# A nanobody against a Bacteroidales DUF721 domain

## The target and its site

The target was a DUF721 domain-containing protein from Bacteroidales; DUF marks a domain of unknown function. The binder was a nanobody of 112 residues, numbered sequentially along the chain. Substitutions were made one variant at a time, each on the best sequence so far, called the parent sequence. Every structure and every effect on binding described here was computed by a model, not measured, and whether any of these nanobodies really binds is unknown.

Target sequence: MKRRDPVLLGDVMRQFLDPAALDDNANQQRLVAFWPDVVGEYINRQTVRRWIKDRVLHVVIVSAPLRNELMLNRSHLVKRLNEITGADVISDIVFH

Starting nanobody sequence: EVQLVESGGGLVQAGGSLRLSCVASGISISGDFVAWYRQPPGNERDWVATIEGSTTKYADSVKGRFTVSRDNAKNTLYLQMNSLEPEDTATYYCWDADDDIWGQGTLVTVSS

The two are predicted to dock like this:
């Protein structure tokens, strides 16, 4: 009977992955860290703070015109941020 | 009761200075992300300045003229406004993001 070694492709480490599904905090931290990758450098530099509460991403934006533009694209941003994170982390974004 | 109360607003001539205060009661703002916003007449509320811990950030329109600070012993946030311009005319609000509490605002009018 063959034993299967749990070695991931492209990774020389032997491991069993811990279930990340029990750590909503880790998924939240990853989503927040992906903000620059989704919105780009210009918008990221206009972002003062971001955090998640009750499945809503809160974002403080420097200028009201940029904030309003981002609000119009909320559903696209929610979809992209969840996709790049690989989990259904947020349901909405609130801009301040 | 949890509240933030702004004071120090008023009428000032262009080039003048004002110091706004925001006194917190029922909560501590020490270490929190706290901010000043302003709402010019007929416009949306705009971000002005933040302090979180010892880190301060400012909107470009006020940088170099406004200074945010916090006195933890008095549980009070301050905004020192120098070289005031008519475009600074607005109702100024303080906000504690960690507790999601806004003050009622204090009106600043800058005359030319």
């Amino acid at each position: 009977m063959k034993r299967r070694d749990p070695v991931l492709l492209g990774d020389v480490m032997r491991q069993f992955l811990d279930p990340a599904a029990l750590d909503d905090n880790a998924n939240q931290q990853r989503l927040v860290a992906f903000w620059p990758d989704v919105v780009g450098e210009y918008i990221n530099r206009q972002t003062v703070r971001r955090w998640i509460k009750d499945r809503v991403l809160h974002v403080v934006i420097v200028s009201a015109p940029l904030r309003n533009e981002l609000m119009l694209n909320r559903s696209h941003l929610v979809k992209r941020l969840n996709e790049i994170t690989g989990a259904d982390v947020i349901s909405d974004i609130v801009f301040h | 009761e949890v509240q933030l109360v702004e004071s120090g607003g008023g009428l000032v001539q262009a080039g003048g200075s004002l110091r706004l205060s925001c006194v917190a009661s029922g909560i501590s703002i020490s270490g929190d992300f706290v901010a000043w916003y302003r709402q010019p007449p007929g416009n949306e509320r705009d971000w002005v300045a933040t302090i979180e811990g010892s880190t301060t950030k400012y909107a470009d329109s006020v940088k170099g003229r406004f200074t945010v600070s916090r006195d933890n012993a008095k549980n009070t946030l301050y905004l020192q406004m120098n070289s005031l311009e008519p475009e600074d005319t607005a109702t100024y609000y303080c906000w504690d993001a960690d507790d999601d509490i806004w003050g009622q605002g204090t009106l600043v009018t800058v005359s030319s």

The modelled site on the target combined a greasy strand surface (V48, W51, V60) with positive charge (R49, K53, R67). H96 lay at one side, and A64, R67 and N68 came from helices. In the starting nanobody, F33 of CDR1 packed against target V48, R49 and V60. In CDR3, W95 packed against W51, V60 and H96, A97 against W51, and D98 formed a salt bridge with R49. In CDR2, E52 also paired with R49, while the K57 side chain hydrogen-bonded to the backbone of V48. Framework residues Y37, E44, R45 and W47 extended the contact towards H96, the helices and V62.

## A97 and F33 against the central strands

The first variant carried A97Y, in CDR3. Applied to this binder, A97Y was predicted to be strongly detrimental to binding the target. In the parent sequence, the small A97 side chain packed against target W51. The model could not place Y97 reliably, so its new contacts cannot be read. The likely problem was size: tyrosine is far bulkier than alanine.

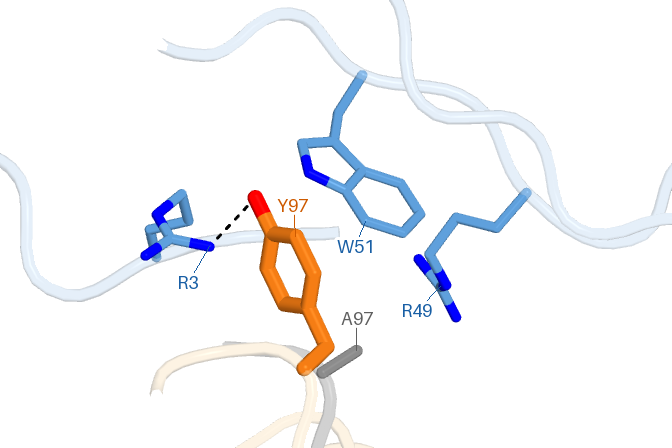
Close-up of A97Y, with the old side chain in gray, the new one in orange and target residues R3, R49 and W51 in blue. In every panel, a dashed line is a polar contact in that particular model; the text counts only contacts that most of the models share.

The next variant paired F33L in CDR1 with A97G in CDR3. Carrying both, the binder was probably much weaker than the parent sequence. F33 had packed against V48, R49 and V60, and A97 against W51; neither replacement settled into a trustworthy position. Both substitutions removed side-chain bulk, which may have cost packing, but the pair cannot show which mattered more.

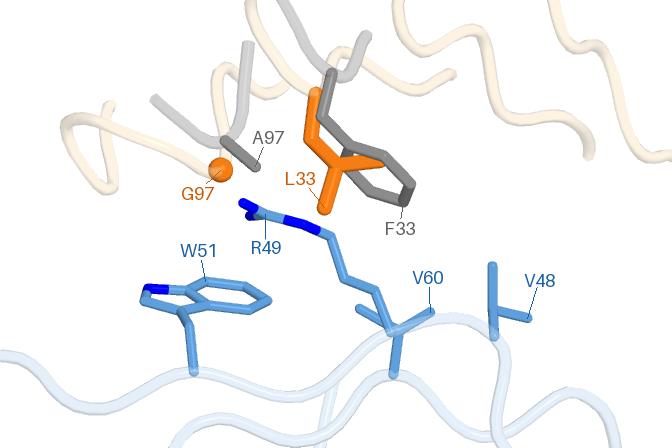
Close-up of F33L and A97G, with target residues V48, R49, W51 and V60.

F33D then put a negative charge at the CDR1 position. The predicted effect on binding, judged against the parent sequence, was a large reduction. The aromatic packing on V48, R49 and V60 was replaced by a side chain the model could not position dependably. Aspartate might have been expected to suit R49, but it is small and charged, and probably a poor partner for the two valines.

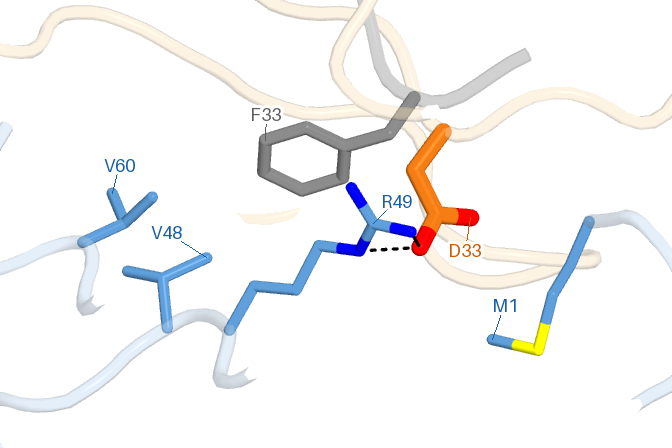
Close-up of F33D, with target residues M1, V48, R49 and V60.

## CDR2 and the tip of CDR3

This variant joined A59V in CDR2 to D98E in CDR3. With both in place, the binder was predicted to outperform the parent sequence, and both were carried forward. A59 had made no steady contact with the target, whereas V59 lightly touched V62. At position 98, the salt bridge with R49 gave way to a hydrogen bond from the E98 backbone to K53. Elsewhere, the D46 side chain gained a hydrogen bond to the backbone of A64 and W47 gained packing on V60, while W95 lost its packing on W51. The added framework contacts may have helped, but the gain cannot be assigned to either substitution.

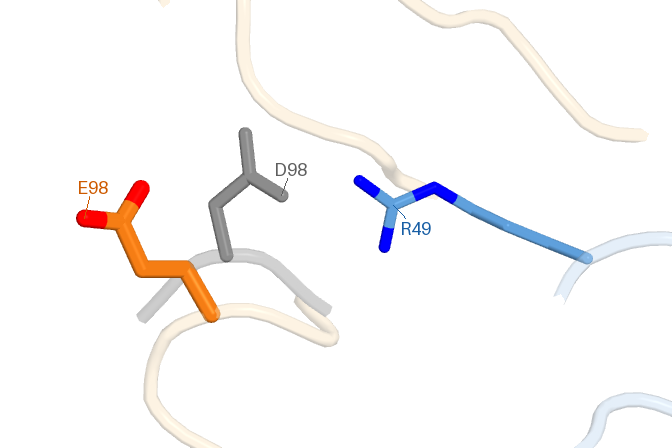
Close-up of D98E, with target residue R49.

## F33, E52 and W95 around R49, V60 and H96

F33E was made on this new parent sequence, where F33 packed against R49 and V60. Applied to this binder, F33E was predicted to be strongly detrimental to binding the target. The model gave no dependable placement for E33. Glutamate is longer than aspartate but equally charged, so the likely cost was again the loss of an aromatic surface beside V60.

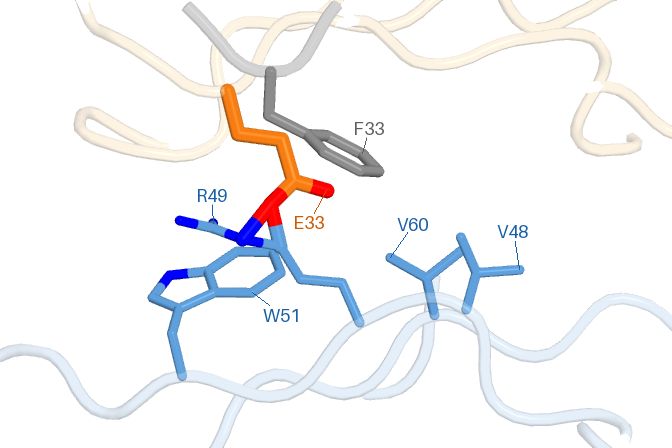
Close-up of F33E, with target residues V48, R49, W51 and V60.

The following variant combined F33T in CDR1 with E52Q in CDR2. Carrying both, the binder was probably far weaker than the parent sequence. F33 had packed on R49 and V60, while E52 had both packed on R49 and formed a salt bridge with it. Neither new residue was placed reliably. Threonine offers less surface and glutamine has no charge to pair with arginine, so either change could have contributed.

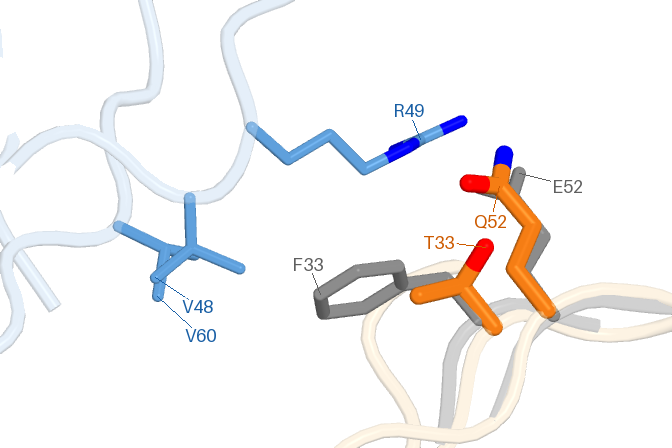
Close-up of F33T and E52Q laid onto the earlier design's pose, with target residues V48, R49 and V60.

E52Y in CDR2 was next tried together with W95Q in CDR3. The predicted effect on binding, judged against the parent sequence, was a large reduction. E52 had held R49 by charge and packing, and W95 had packed on V60 and H96; the replacements had no well-defined positions. The variant removed both a negative charge and a large aromatic ring, leaving their separate costs unresolved.

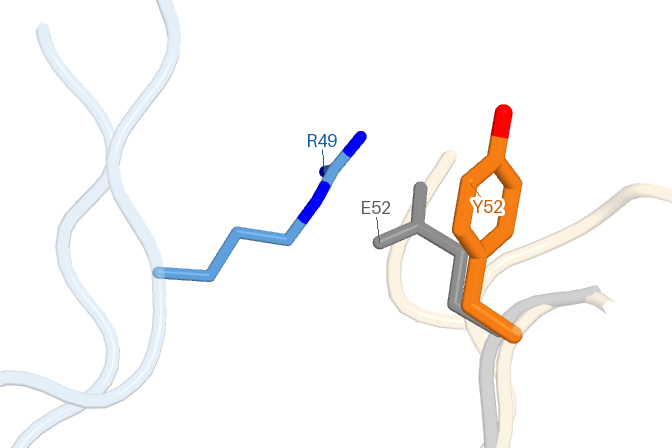
Close-up of E52Y laid onto the earlier design's pose, with target residue R49.

W95S changed the CDR3 tryptophan alone. With it in place, the binder was predicted to fall far short of the parent sequence. W95 had packed against V60 and H96, and S95 found no convincing place in the modelled interface. Serine is small and polar, so it probably could not replace the broad hydrophobic surface of tryptophan.

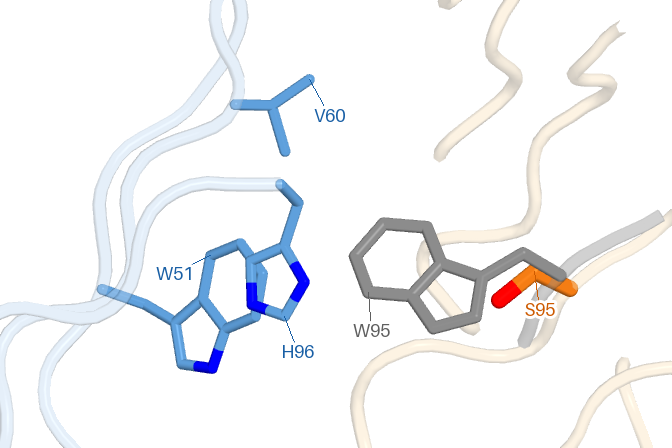
Close-up of W95S, with target residues W51, V60 and H96.

F33Y in CDR1 was then combined with E98D in CDR3. Applied to this binder, the pair was predicted to be strongly detrimental to binding the target. Before the change, F33 packed on R49 and V60, and the E98 backbone hydrogen-bonded to K53. Neither Y33 nor D98 was confidently positioned. Tyrosine adds a polar hydroxyl to the aromatic ring, which may have been unwelcome, but this variant could not separate that effect from the change at position 98.

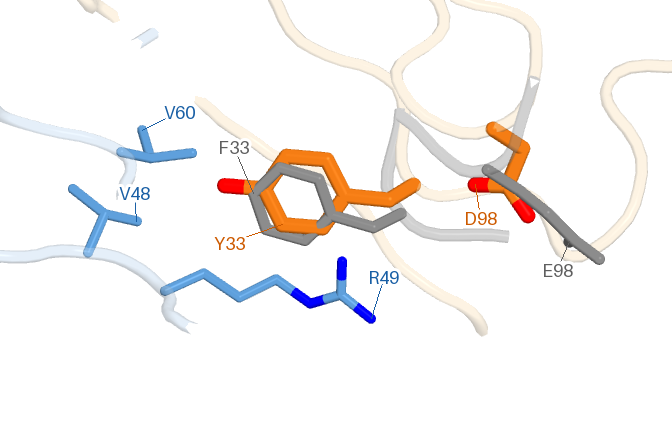
Close-up of F33Y and E98D, with target residues V48, R49 and V60.

## Position 98 beside W51

E98W placed an aromatic residue at the tip of CDR3. Carrying it, the binder was probably stronger than the parent sequence, and W98 was carried forward. E98 had reached K53 only through its backbone; W98 instead packed its side chain against target W51. E52 lost its packing on R49 but kept its salt bridge. The new contact between two large aromatic residues plausibly outweighed that loss.

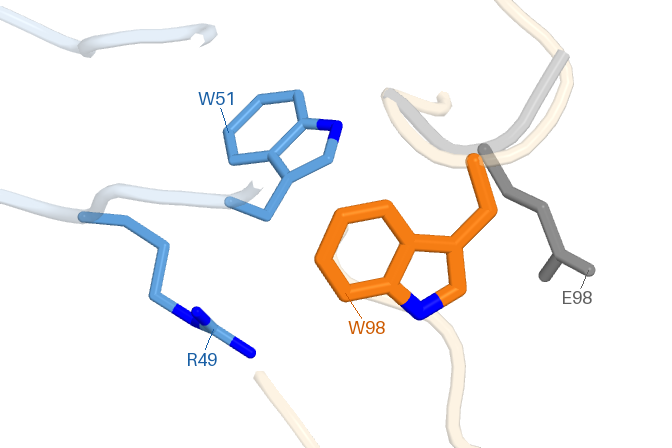
Close-up of E98W, with target residues R49 and W51.

W98D tested an acid at the same position in the new parent sequence. The predicted effect on binding, judged against the parent sequence, was a reduction. The packing on W51 disappeared, and D98 made only faint contact with R49 and K53. E52 regained packing on R49, while E44 lost packing on A64. Nearby positive charge apparently did not make up for the missing aromatic surface.

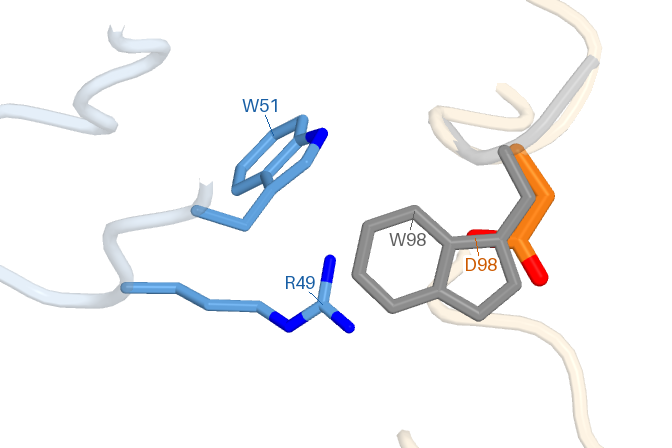
Close-up of W98D, with target residues R49 and W51.

## CDR1 and CDR2 around R49

F33Y now appeared alone, with W98 retained. With it in place, the binder was predicted to underperform the parent sequence by a wide margin. F33 had packed on R49 and V60; the model did not settle on a reliable position for Y33. Since tyrosine keeps the ring, the added hydroxyl is the likeliest source of trouble. Here the loss arose without any change at position 98.

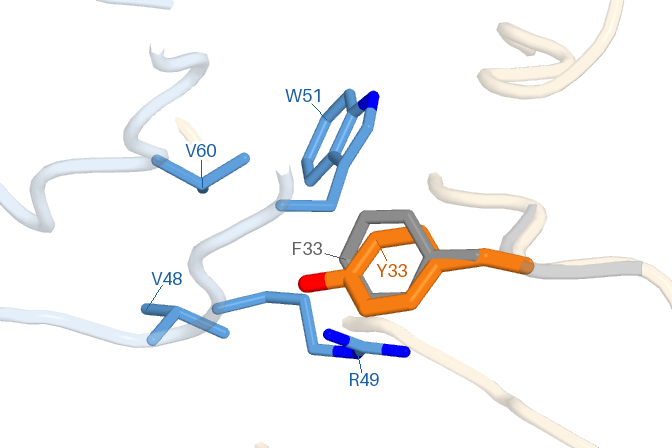
Close-up of F33Y laid onto the earlier design's pose, with target residues V48, R49, W51 and V60.

E52R reversed the charge at the CDR2 position facing R49. Applied to this binder, E52R was predicted to be strongly detrimental to binding the target. The parent's E52 formed a salt bridge with R49, whereas R52 had no dependable placement. An arginine facing an arginine would be expected to repel rather than attract.

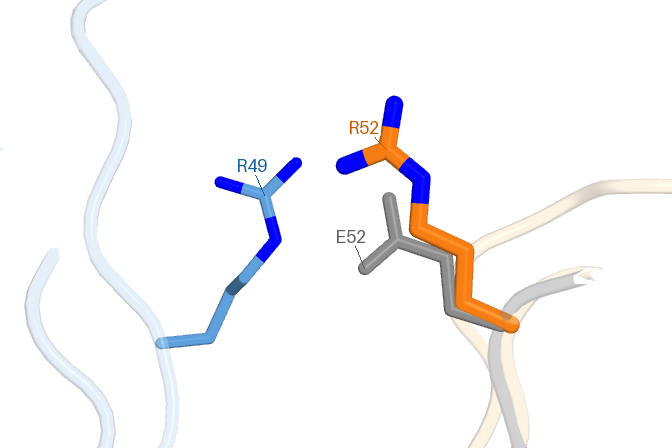
Close-up of E52R laid onto the earlier design's pose, with target residue R49.

## CDR3 and the CDR2 strand

W98G removed the side chain at the CDR3 tip. Carrying it, the binder was probably weaker than the parent sequence. Packing on W51 was lost and G98 made only marginal contact with K53, although E52 regained packing on R49. The lost aromatic surface offers a simple explanation, consistent with the weaker result for aspartate here.

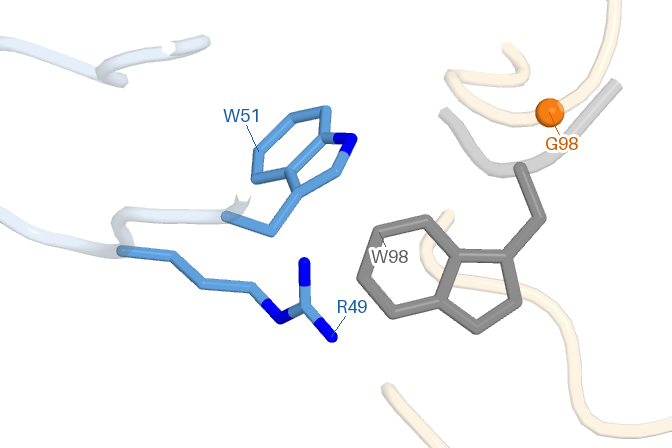
Close-up of W98G, with target residues R49 and W51.

T50R and V59R together introduced two arginines into CDR2. The predicted effect on binding, judged against the parent sequence, was a large reduction. T50 had brushed against V48 and V59 against V62; neither arginine was placed with any certainty. Long, charged side chains probably suited these valine neighbours poorly, though the two effects cannot be separated.

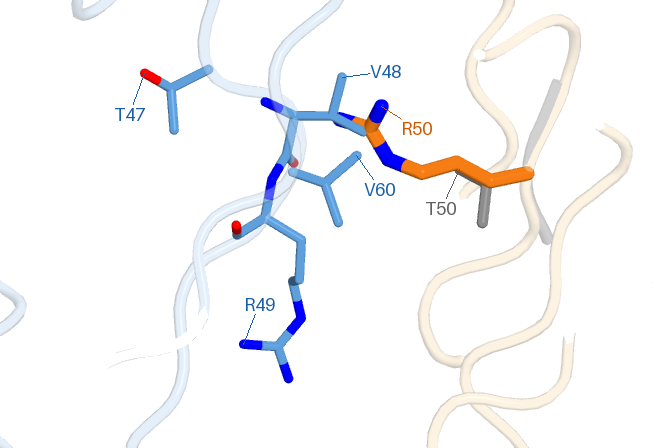
Close-up of T50R laid onto the earlier design's pose, with target residues T47, V48, R49 and V60.

A97I enlarged the small CDR3 residue without adding polarity. With it in place, the binder was predicted to fall far behind the parent sequence. A97 had packed on W51, but I97 could not be located reliably. Isoleucine is hydrophobic, so its extra bulk is the more likely difficulty, as it was for tyrosine.

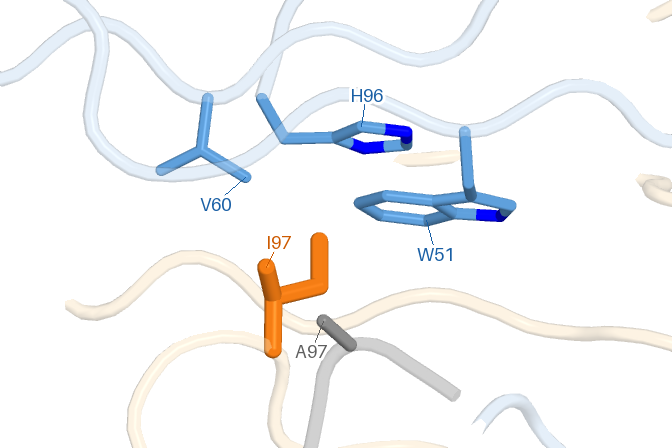
Close-up of A97I, with target residues W51, V60 and H96.

T50S made a small change in CDR2. Applied to this binder, T50S was predicted to be beneficial for binding the target, and S50 was carried forward. Both T50 and S50 touched V48 only lightly. Serine lacks threonine's methyl group, but the listed contacts at this position did not change and do not explain the gain.

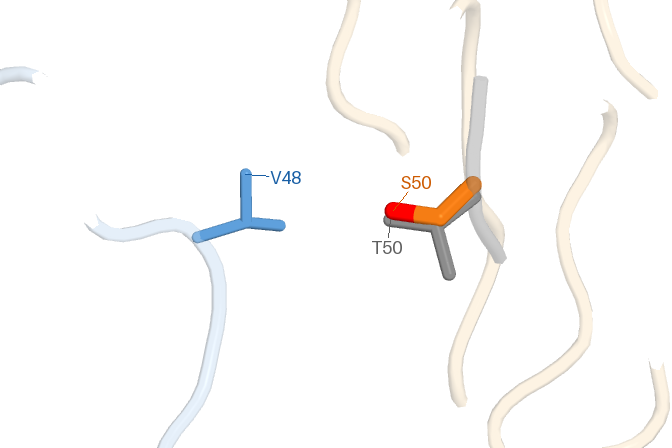
Close-up of T50S, with target residue V48.

W95Q tested glutamine in CDR3 without a change at position 52. Carrying it, the binder was probably much weaker than the parent sequence. W95 had packed on V60 and H96, and Q95 gained no clear position in the model. Glutamine is polar and has no aromatic ring, so it was probably a poor substitute here, as serine had been.

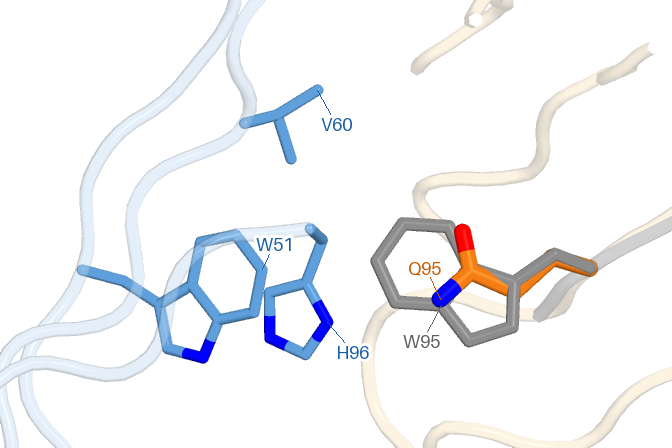
Close-up of W95Q laid onto the earlier design's pose, with target residues W51, V60 and H96.

F33I placed a branched hydrophobic residue in CDR1. The predicted effect on binding, judged against the parent sequence, was a large reduction. F33 now packed on R49, W51 and V60, while I33 had no trustworthy placement. Isoleucine is greasy but not aromatic, suggesting that hydrophobicity alone was not enough.

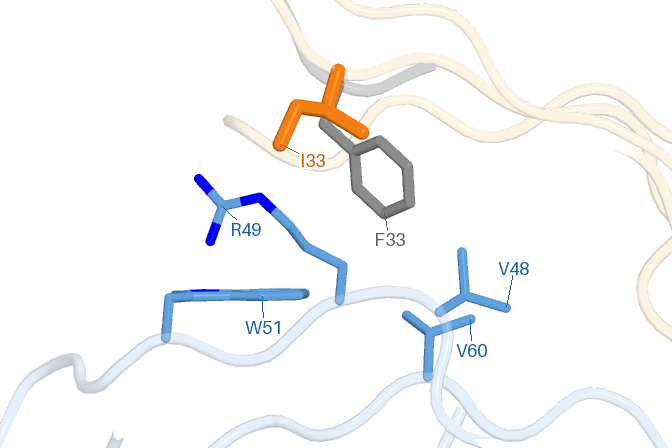
Close-up of F33I laid onto the earlier design's pose, with target residues V48, R49, W51 and V60.

## The final interface

The best design was therefore the parent sequence carrying T50S, A59V and D98W relative to the start. It was predicted to be a far stronger binder than the starting nanobody, with a confidently modelled interface.

Final nanobody sequence: EVQLVESGGGLVQAGGSLRLSCVASGISISGDFVAWYRQPPGNERDWVASIEGSTTKYVDSVKGRFTVSRDNAKNTLYLQMNSLEPEDTATYYCWDAWDDIWGQGTLVTVSS

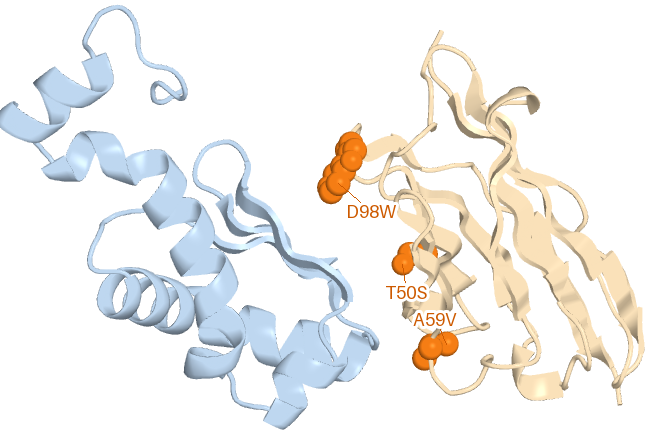
The whole final complex, with the target in pale blue, the binder in pale orange and the side chains that differ from the start as orange spheres.

## What this target wants from a binder

The predictions favored a nanobody that covers V48, W51, V60 and H96 with fitted hydrophobic side chains and answers R49 with negative charge. Position 33 called for phenylalanine: acids, tyrosine and isoleucine each brought large predicted losses alone, and leucine and threonine did so in combinations. Position 95 favored tryptophan over serine or glutamine. Position 97 favored small alanine over tyrosine or isoleucine; glycine was tried only alongside F33L, so its own effect remains open.

At position 52, the predictions supported keeping glutamate opposite R49 and avoiding arginine. Glutamine and tyrosine remain less certain because each came with another substitution. Position 98 favored tryptophan against W51, with glutamate, aspartate and glycine all less favorable in the comparisons made.

At the CDR2 edge, serine at position 50 was favored over threonine for reasons the contacts do not reveal. Valine at position 59 fits beside V62, but its benefit was never separated from that of D98E. Paired arginines at 50 and 59 are best avoided, though either might be less harmful alone. Framework contacts from Y37, E44, R45, D46 and W47, and the K57 hydrogen bond, also belonged to the final modelled interface; none was tested by substitution, so keeping them is a cautious choice rather than a demonstrated need.